# An antibody Fv against ribosomal protein eS6

The target was small ribosomal subunit protein eS6 from Euryarchaeota: MTKIKLVISDKNTGRAYQIDTENVFLGLEIGKEFDGSKIGLKGYKLRVTGGSNKDGTPMRADLPGGDKKKVLFRKNGVGYKQKRKGERKRKMVCGRRVTGDTVQLNTVISQYGNIDIEEAVGKLKTE

The starting Fv was: VH: QITLKESGPTLVKPTQTLTLTCTFSGFSMDDADTIISWIRQPPGKALEWLALIPAFDGTLNNPSLKSRLTVTKDTSKNQVVLTMTNMDPVDTATYYCARLNRGYGLAYWGQGTLVTVSS VL: DIQMTQSPSSLSTSVGDRVTITCRASQGIHNLLAWYQQKPGKAPKLLIYEASSLQSGVASRFSGSGSGTDFTFTISSLQPEDVATYFCQQTYGERWTFGQGTKLEIK

Here is the predicted structure of the unmutated complex.
Amino acid sequence: MTKIKLVISDKNTGRAYQIDTENVFLGLEIGKEFDGSKIGLKGYKLRVTGGSNKDGTPMRADLPGGDKKKVLFRKNGVGYKQKRKGERKRKMVCGRRVTGDTVQLNTVISQYGNIDIEEAVGKLKTE
Amino acid sequence: QITLKESGPTLVKPTQTLTLTCTFSGFSMDDADTIISWIRQPPGKALEWLALIPAFDGTLNNPSLKSRLTVTKDTSKNQVVLTMTNMDPVDTATYYCARLNRGYGLAYWGQGTLVTVSS
Amino acid sequence: DIQMTQSPSSLSTSVGDRVTITCRASQGIHNLLAWYQQKPGKAPKLLIYEASSLQSGVASRFSGSGSGTDFTFTISSLQPEDVATYFCQQTYGERWTFGQGTKLEIK
């Protein structure tokens, strides 16, 4: 498995945590929930909110599949911040599905386990 | 060590549904790094990827076969099951199940089972 | 879909010769490419993954290189047991695809 950076956001505290792990998330899509116990976060469920590939190309929820695509931006959006009012630019994005090219996966906690998230993540980093 | 074995019918008629079972040992579907794949090979032709059964719920099916494929898993029996509807003679192939290594290579293969679709 | 084009489609050479097979992807796939050997009546055998990593238990005469769109598989000194068909495969895209294969024979 290729390595992936898993980012876990805790809406209750506003904090985020980062774990380097094997990319076992193939086929997951933005919006899907998965059981964190399989990656050592017992009792937790996480929801995919986004990610990026090896080129730094961001995932976009409204594009199916995992392939890269150039999209015309007329205003601010995922992967594009306007430098001037009214600027338009074509930028690369990728679809909502995790592939082998995904290197960062952004998630949010959707169900809390018994162990505090900071402690649970800390155990994974020291192991 | 790690083994996989495909089982099911070797002859089906056009329009029938094919059900194949992959039974494996030496690893568990509950392991986070377990990813299994179904692949087929028509006689004398290239391999064709059918489905990916990742560690989490859901499957990734080959879009060209989209609604014809269903893959289910039974963790307690160490089995994955491929169901393919509306079989046609062009679906005649050897069907394999395989397990990925950490680099997404198909490192461990079953022996394969030839399925013939014929009247 | 990412198309994988292998070259040549067949090859006949002598024991001890260096064998080179190429694989071209229709778009960039980084290093997400594998090479397989398949003998008649047998399941494929993984030789190389991540373009250049040798699978455990595979002889060191087999190697792979490349990234992006152009990939090369090499047998440094052909042995009689290397008679087989060789396939590349990409694992980058939404649909995993294989090359059509290269049949390797000994003169």
């Amino acid at each position: 498995m290729t390595k992936i950076k898993l980012v876990i956001s805790d809406k209750n505290t506003g904090r985020a945590y980062q774990i380097d792990t094997e990319n076992v998330f193939l086929g997951l899509e933005i919006g899907k929930e998965f059981d964190g116990s399989k990656i050592g976060l017992k009792g937790y469920k996480l929801r995919v909110t986004g990610g990026s590939n090896k080129d730094g190309t961001p995932m976009r929820a409204d594009l199916p599949g995992g392939d890269k695509k150039k999209v015309l931006f007329r205003k601010n959006g995922v992967g594009y911040k306007q430098k001037r009012k009214g600027e338009r630019k074509r930028k690369m994005v990728c679809g909502r599905r995790v592939t082998g090219d995904t290197v960062q996966l952004n998630t949010v906690i959707s169900q809390y386990g018994n162990i505090d998230i900071e402690e649970a993540v800390g155990k994974l980093k020291t192991e | 060590q790690i083994t996989l074995k495909e089982s099911g019918p070797t002859l089906v008629k056009p329009t029938q549904t094919l059900t194949l079972t992959c039974t494996f040992s030496g690893f568990s579907m509950d392991d986070a790094d377990t990813i299994i794949s179904w692949i087929r090979q028509p006689p004398g032709k290239a391999l064709e990827w059918l489905a990916l059964i990742p560690a989490f719920d859901g499957t990734l099916n080959n879009p060209s076969l989209k609604s014809r494929l269903t893959v289910t898993k039974d963790t307690s029996k160490n089995q994955v099951v491929l169901t393919m509807t509306n079989m046609d003679p062009v679906d005649t192939a050897t069907y394999y199940c395989a397990r990925l290594n950490r680099g997404y290579g198909l490192a461990y293969w079953g022996q394969g089972t030839l399925v013939t679709v014929s009247s | 879909d990412i198309q994988m084009t292998q070259s040549p489609s067949s090859l006949s050479t002598s024991v001890g010769d260096r064998v080179t097979i190429t694989c071209r992807a229709s778009q960039g796939i980084h290093n997400l490419l594998a090479w397989y050997q398949q003998k008649p009546g047998k399941a494929p055998k993984l030789l190389i993954y991540e373009a250049s990593s040798l699978q455990s238990g595979v002889a060191s005469r087999f190697s792979g290189s490349g990234s992006g769109t152009d990939f090369t598989f090499t047998i440094s000194s052909l042995q009689p047991e290397d008679v087989a068909t060789y396939f590349c495969q990409q694992t980058y895209g939404e649909r995993w695809t294989f090359g059509q294969g290269t049949k390797l024979e000994i003169k």

The site consisted mostly of loops. On the target, a hydrophobic patch of Val24, Phe25, Leu26, Leu28 and Phe34 was accompanied by Lys38, the amino terminus and a more polar stretch from Arg97 to Asp101.

All structures and binding changes here were computed, not measured. Binder residues are marked VH or VL, and unmarked residues belong to the target. Numbering is sequential along each chain.

## Around Gly100 and Leu26

The first edit, VL L32K, replaced a leucine that rested against Gly100. The variant was predicted to engage the target far more strongly than the starting design did, and was carried forward. The lysine only grazed Thr2 and Gly100. Elsewhere, VH Asp30 gained a salt bridge to Lys38 and VH Leu60 reached Leu26, while other contacts lapsed, so the benefit may have been indirect.

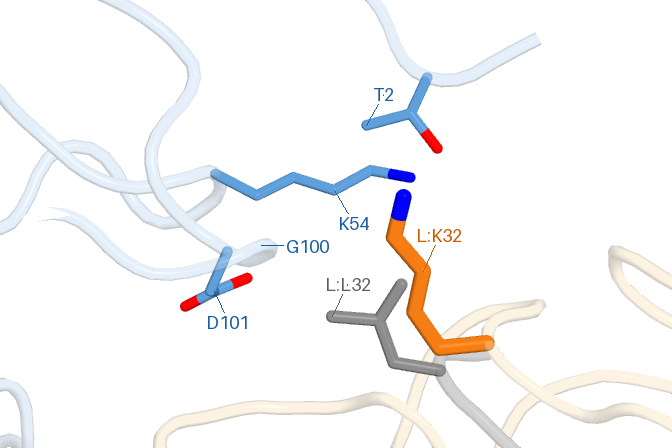
VL L32K, with the old side chain gray, the new one orange, and target Thr2, Lys54, Gly100 and Asp101 blue. Throughout, dashed lines are the polar contacts of just the one model drawn; the discussion ignores those that don't recur across predictions.

VH L52I altered a leucine lying against Leu26. Binding would probably be compromised relative to the best design so far. Isoleucine made no lasting contact, perhaps because branching nearer the backbone gave it the wrong shape to reach Leu26.

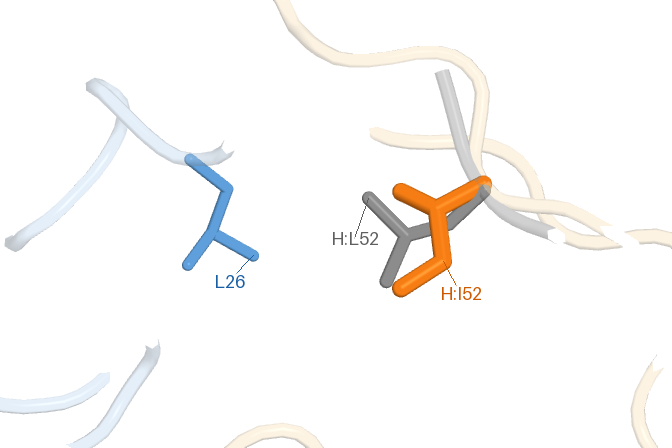
VH L52I beside target Leu26.

VH T59Q lengthened a threonine that skimmed Leu26, Gly27 and Arg97. The result was probably a far worse binder. Glutamine brushed only Gly27, VL Trp96 left Leu26, and the VH Asp30 salt bridge opened, suggesting a disturbance beyond the edited position.

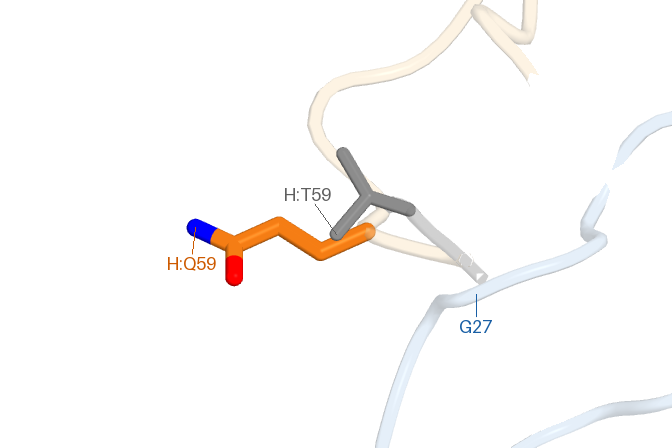
VH T59Q beside target Gly27.

VL G93P replaced a CDR-L3 glycine in faint contact with Thr99 and Gly100. Predicted affinity sank far below that of the best design so far. Proline pressed against Leu26, Thr99 and Gly100, but VH Tyr104 lost a hydrogen bond to Asn23 and VH Leu60 left Leu26. The rigid ring may have gained local packing at the expense of overall fit.

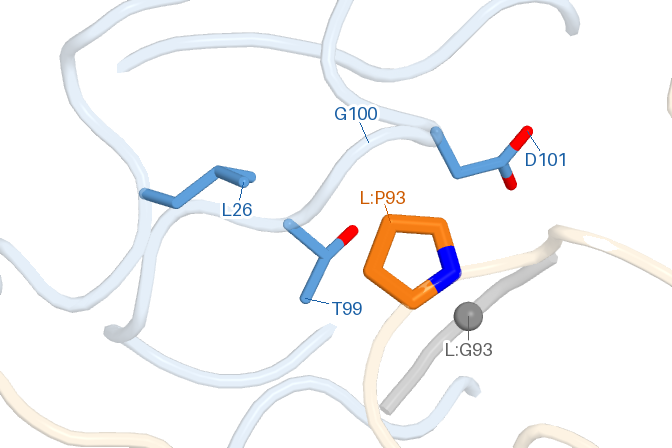
VL G93P with target Leu26, Thr99, Gly100 and Asp101.

VH A32Q and VH L60S together changed an alanine touching Lys38 and a leucine covering Leu26, Gly27 and Arg97. This variant was computed to bind far more weakly. It could not be placed reliably on the target, leaving its contacts unknown. Crowding near Lys38 and loss of hydrophobic cover were both plausible causes.

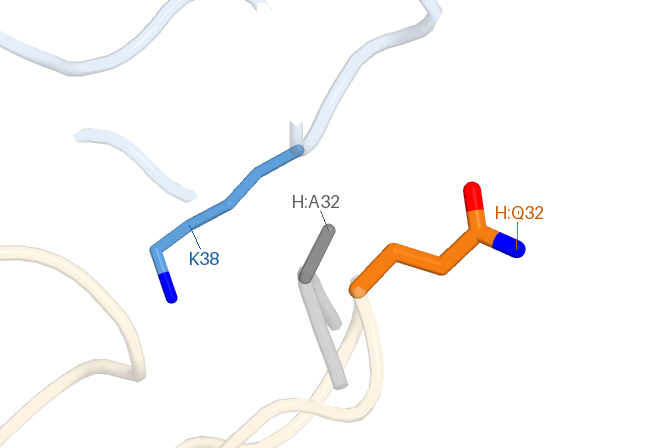
VH A32Q near target Lys38, with the variant laid onto the earlier design's pose.

## Asp101, the amino terminus and the hydrophobic patch

VL Y92L replaced a tyrosine that lay against Asp101 and hydrogen-bonded to it. The variant was predicted to engage the target more strongly and became the best design so far. Leucine kept the packing without the hydrogen bond, while VH Pro54 reached Leu26 and VH Phe56 reached Ile39. The smaller side chain may have let the Fv settle onto the hydrophobic patch.

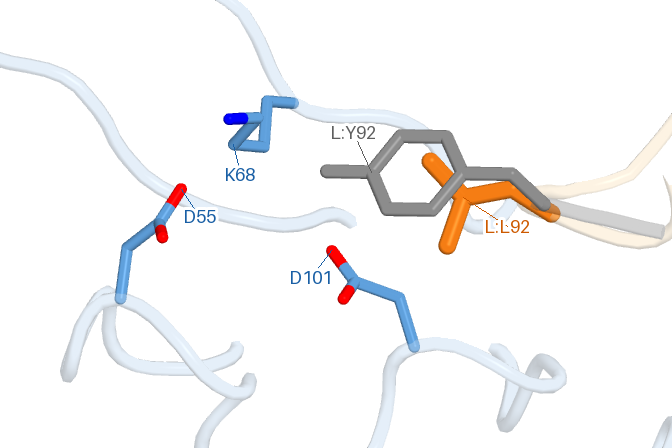
VL Y92L with target Asp55, Lys68 and Asp101.

VH T59E and VH R102Q changed the threonine near Gly27 and an arginine that touched Glu22 and bonded through its backbone to Thr2. With both, binding would probably be severely compromised. Glutamate found no steady partner, while glutamine made backbone hydrogen bonds with Met1 and Thr2. Both edits made the Fv more negative, possibly a drawback near Glu22, but their effects could not be separated.

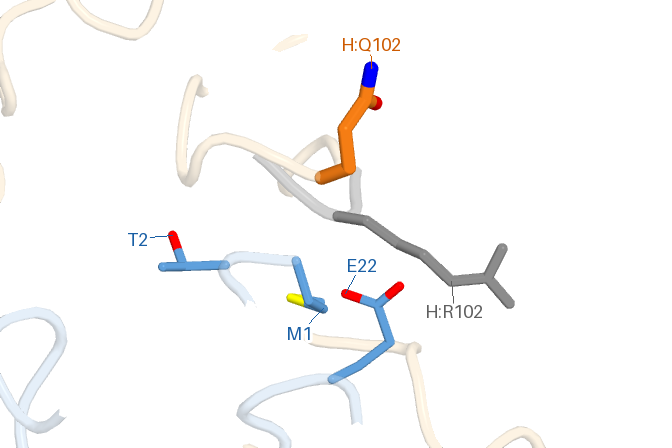
VH R102Q with target Met1, Thr2 and Glu22.

VH L52F and VH L60V exchanged two leucines on Leu26, the second also touching Gly27 and Arg97. This was probably a much worse binder. Phenylalanine stayed on Leu26, but valine retained only Gly27, and VH Pro54 and VH Phe56 lost Leu26 and Val24, respectively. The patch seemed to need a particular shape as well as hydrophobicity.

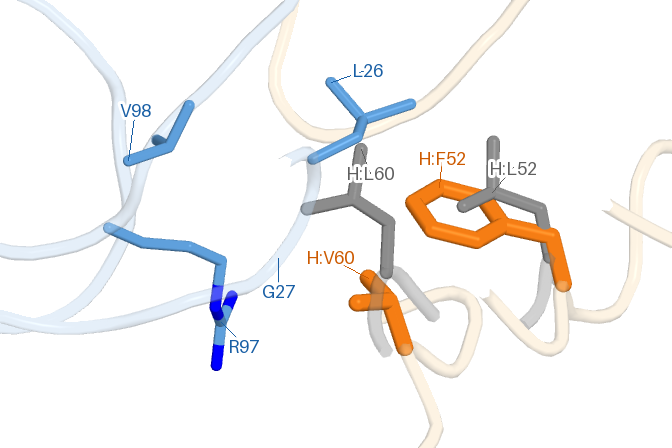
VH L60V and VH L52F with target Leu26, Gly27, Arg97 and Val98.

VH G103T added a side chain to a CDR-H3 glycine that just reached Thr2. Modelled affinity fell far below that of the best design so far. Threonine merely brushed Met1 and Thr2, while the Lys38 salt bridge and the packing gained with VL Y92L disappeared. The loop may have needed glycine's conformational freedom.

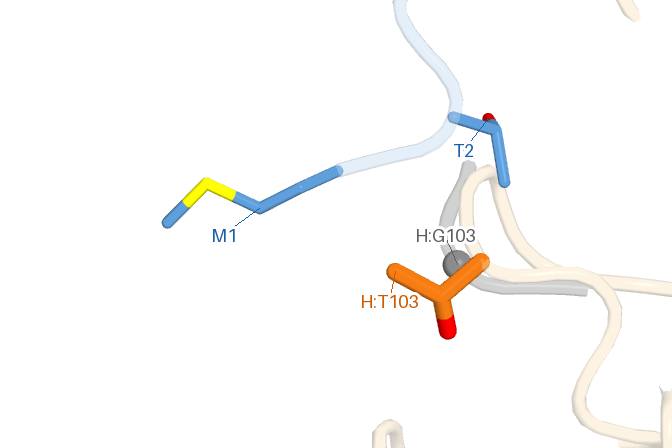
VH G103T beside target Met1 and Thr2.

VH Y104L was paired with VL H30Y. The original tyrosine hydrogen-bonded to Asn23 and touched Thr2, Leu26 and Gly100, and the histidine lay against Lys54. The variant was expected to bind far more weakly. VH Leu104 kept only Leu26, whereas VL Tyr30 held Lys54 and bonded to Asp55. The losses at the VH position may have outweighed that gain, though neither edit was tested alone.

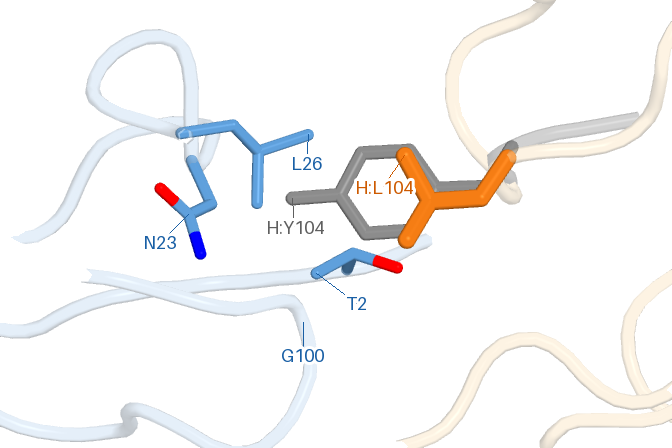
VH Y104L with target Thr2, Asn23, Leu26 and Gly100.

## CDR-H2 along the Leu26 loop

VH G58D and VL N31S replaced a glycine skirting Leu26, Gly27 and Leu28 and an asparagine with no stable contact. The variant was predicted to engage the target far less strongly. No dependable model of the complex emerged, so a penalty for placing charge beside the target's leucines remained conjecture.

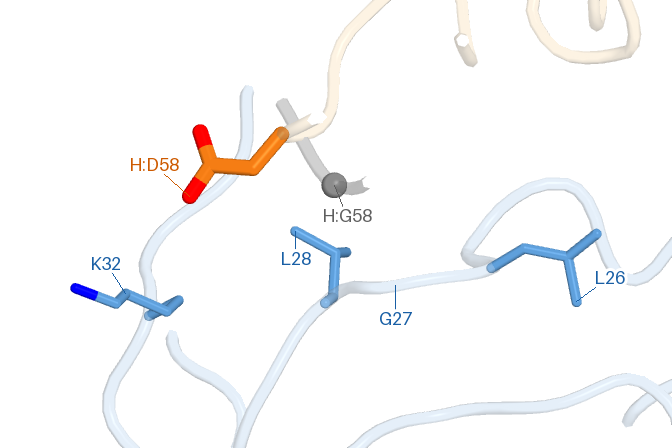
VH G58D, laid onto the earlier design's pose, near target Leu26, Gly27, Leu28 and Lys32.

VH P54T and VL T91V changed a proline resting on Leu26 and a threonine grazing Gly100. Binding would probably be improved, and both edits were carried forward. Each new residue kept its predecessor's contact, while VH Arg102 gained Met1 and VH Leu60 lost Leu26. These shifts neither explained the gain nor identified the responsible edit.

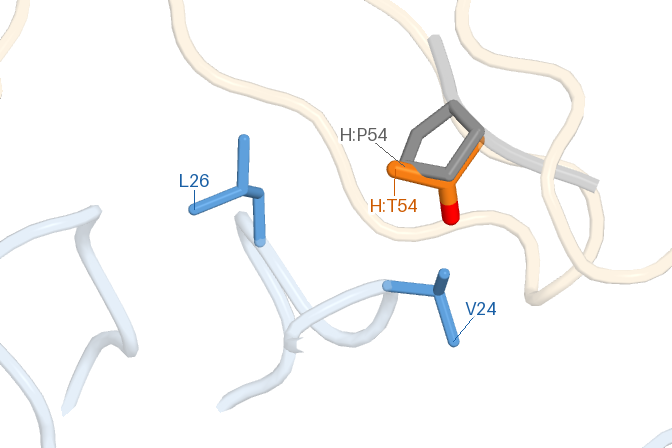
VH P54T beside target Val24 and Leu26.

VH G58V altered the same glycine bordering Leu26, Gly27 and Leu28. It probably gave a worse binder than the best design so far. Valine settled against Gly27 and Leu28, but VH Thr54 lost Leu26, VH Phe56 lost Ile39, and the Lys38 salt bridge broke. The added bulk may have displaced the loop.

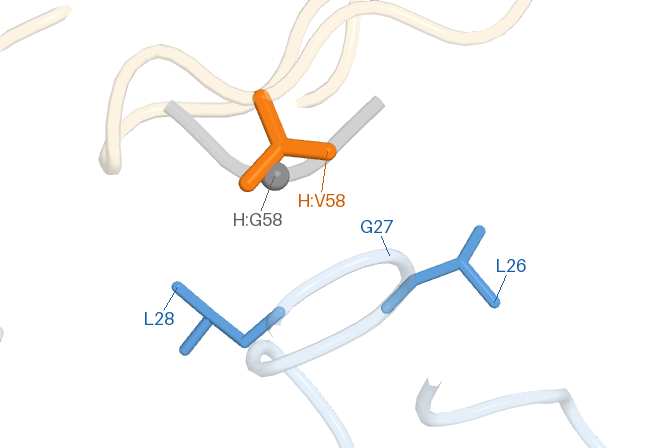
VH G58V with target Leu26, Gly27 and Leu28.

## Asn23 and the amino terminus

VH T54S and VH Y104N shortened the threonine on Leu26 and the tyrosine bonded to Asn23. Predicted affinity stayed about level, and the edits were not kept. Both new residues touched the target only lightly, but VH Ile35 gained Met1 and Leu26. That repacking may have compensated, suggesting the tyrosine was not indispensable.

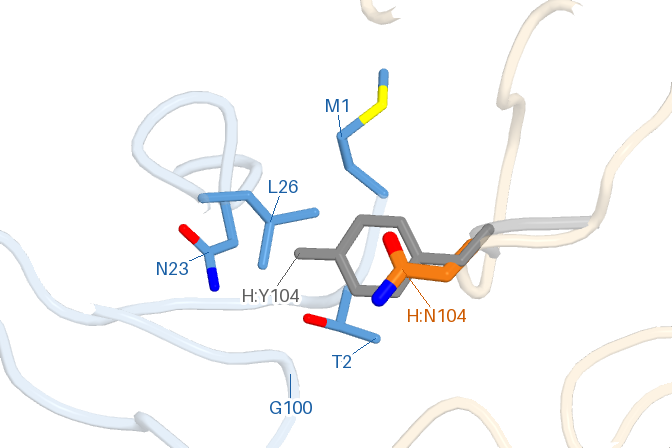
VH Y104N with target Met1, Thr2, Asn23, Leu26 and Gly100.

VH Y104Q and VL L92G replaced that tyrosine and the leucine against Asp101. This variant was computed to bind more weakly than the best design so far. Glutamine scarcely reached Thr2 and glycine scarcely reached Asp101. A new backbone hydrogen bond from VL Gly93 to Asp101 apparently did not make up for the lost contacts.

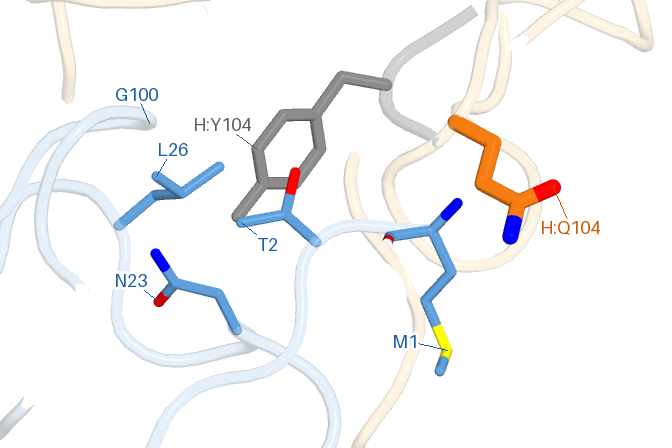
VH Y104Q with target Met1, Thr2, Asn23, Leu26 and Gly100.

VL E50M replaced a glutamate that lay against Met1 and hydrogen-bonded to Met1 and Thr2. The variant was predicted to engage the target about as strongly as the best design so far, and was not kept. Methionine preserved only the packing on Met1. The hydrogen bonds may have offered little advantage over bonds to water.

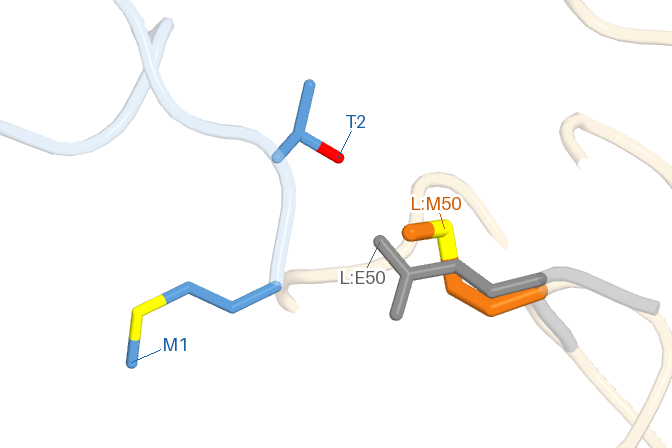
VL E50M beside target Met1 and Thr2.

## The whole interface

The best design overall combined VH P54T with VL L32K, T91V and Y92L. Its interface was modelled with confidence, and it was predicted to bind far better than the starting Fv.

Its sequence was: VH: QITLKESGPTLVKPTQTLTLTCTFSGFSMDDADTIISWIRQPPGKALEWLALITAFDGTLNNPSLKSRLTVTKDTSKNQVVLTMTNMDPVDTATYYCARLNRGYGLAYWGQGTLVTVSS VL: DIQMTQSPSSLSTSVGDRVTITCRASQGIHNKLAWYQQKPGKAPKLLIYEASSLQSGVASRFSGSGSGTDFTFTISSLQPEDVATYFCQQVLGERWTFGQGTKLEIK

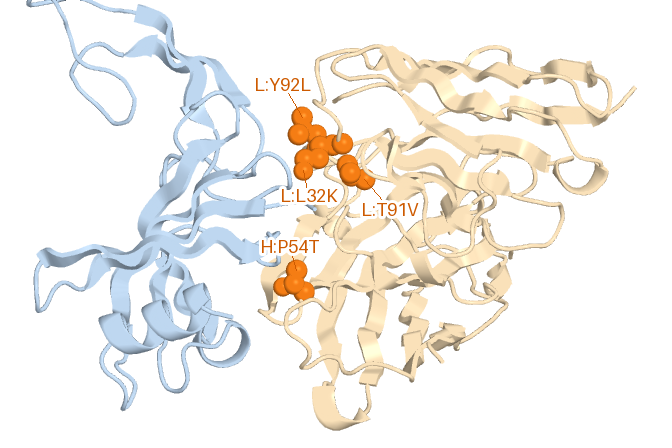
The final complex, with the target pale blue, the binder pale orange and side chains that differ from the start as orange spheres.

The predictions favored closely fitted cover for the hydrophobic patch: VH Leu52, VH Thr54 and VL Trp96 around Leu26, VH Leu60 on Gly27 and Arg97, and aromatic VH Phe56 against Val24, Phe25, Phe34 and Ile39. Complementary charges accompanied this core, pairing VH Asp30 with Lys38, VH Arg102 with Glu22, and VL Glu94 with Arg97. Lysine was preferred to leucine at VL 32, near Thr2, and leucine to tyrosine at VL 92, against Asp101. VH Tyr104 and VL Glu50 supplied hydrogen bonds, though each was replaced in one variant without clear predicted cost.

The predictions discouraged replacing the glycines at VH 58, VH 103 and VL 93, lengthening VH Thr59, or reshaping the leucines at VH 52 and VH 60, although the last was changed only in paired edits. New local contacts were no guarantee of better predicted binding when established ones were lost elsewhere.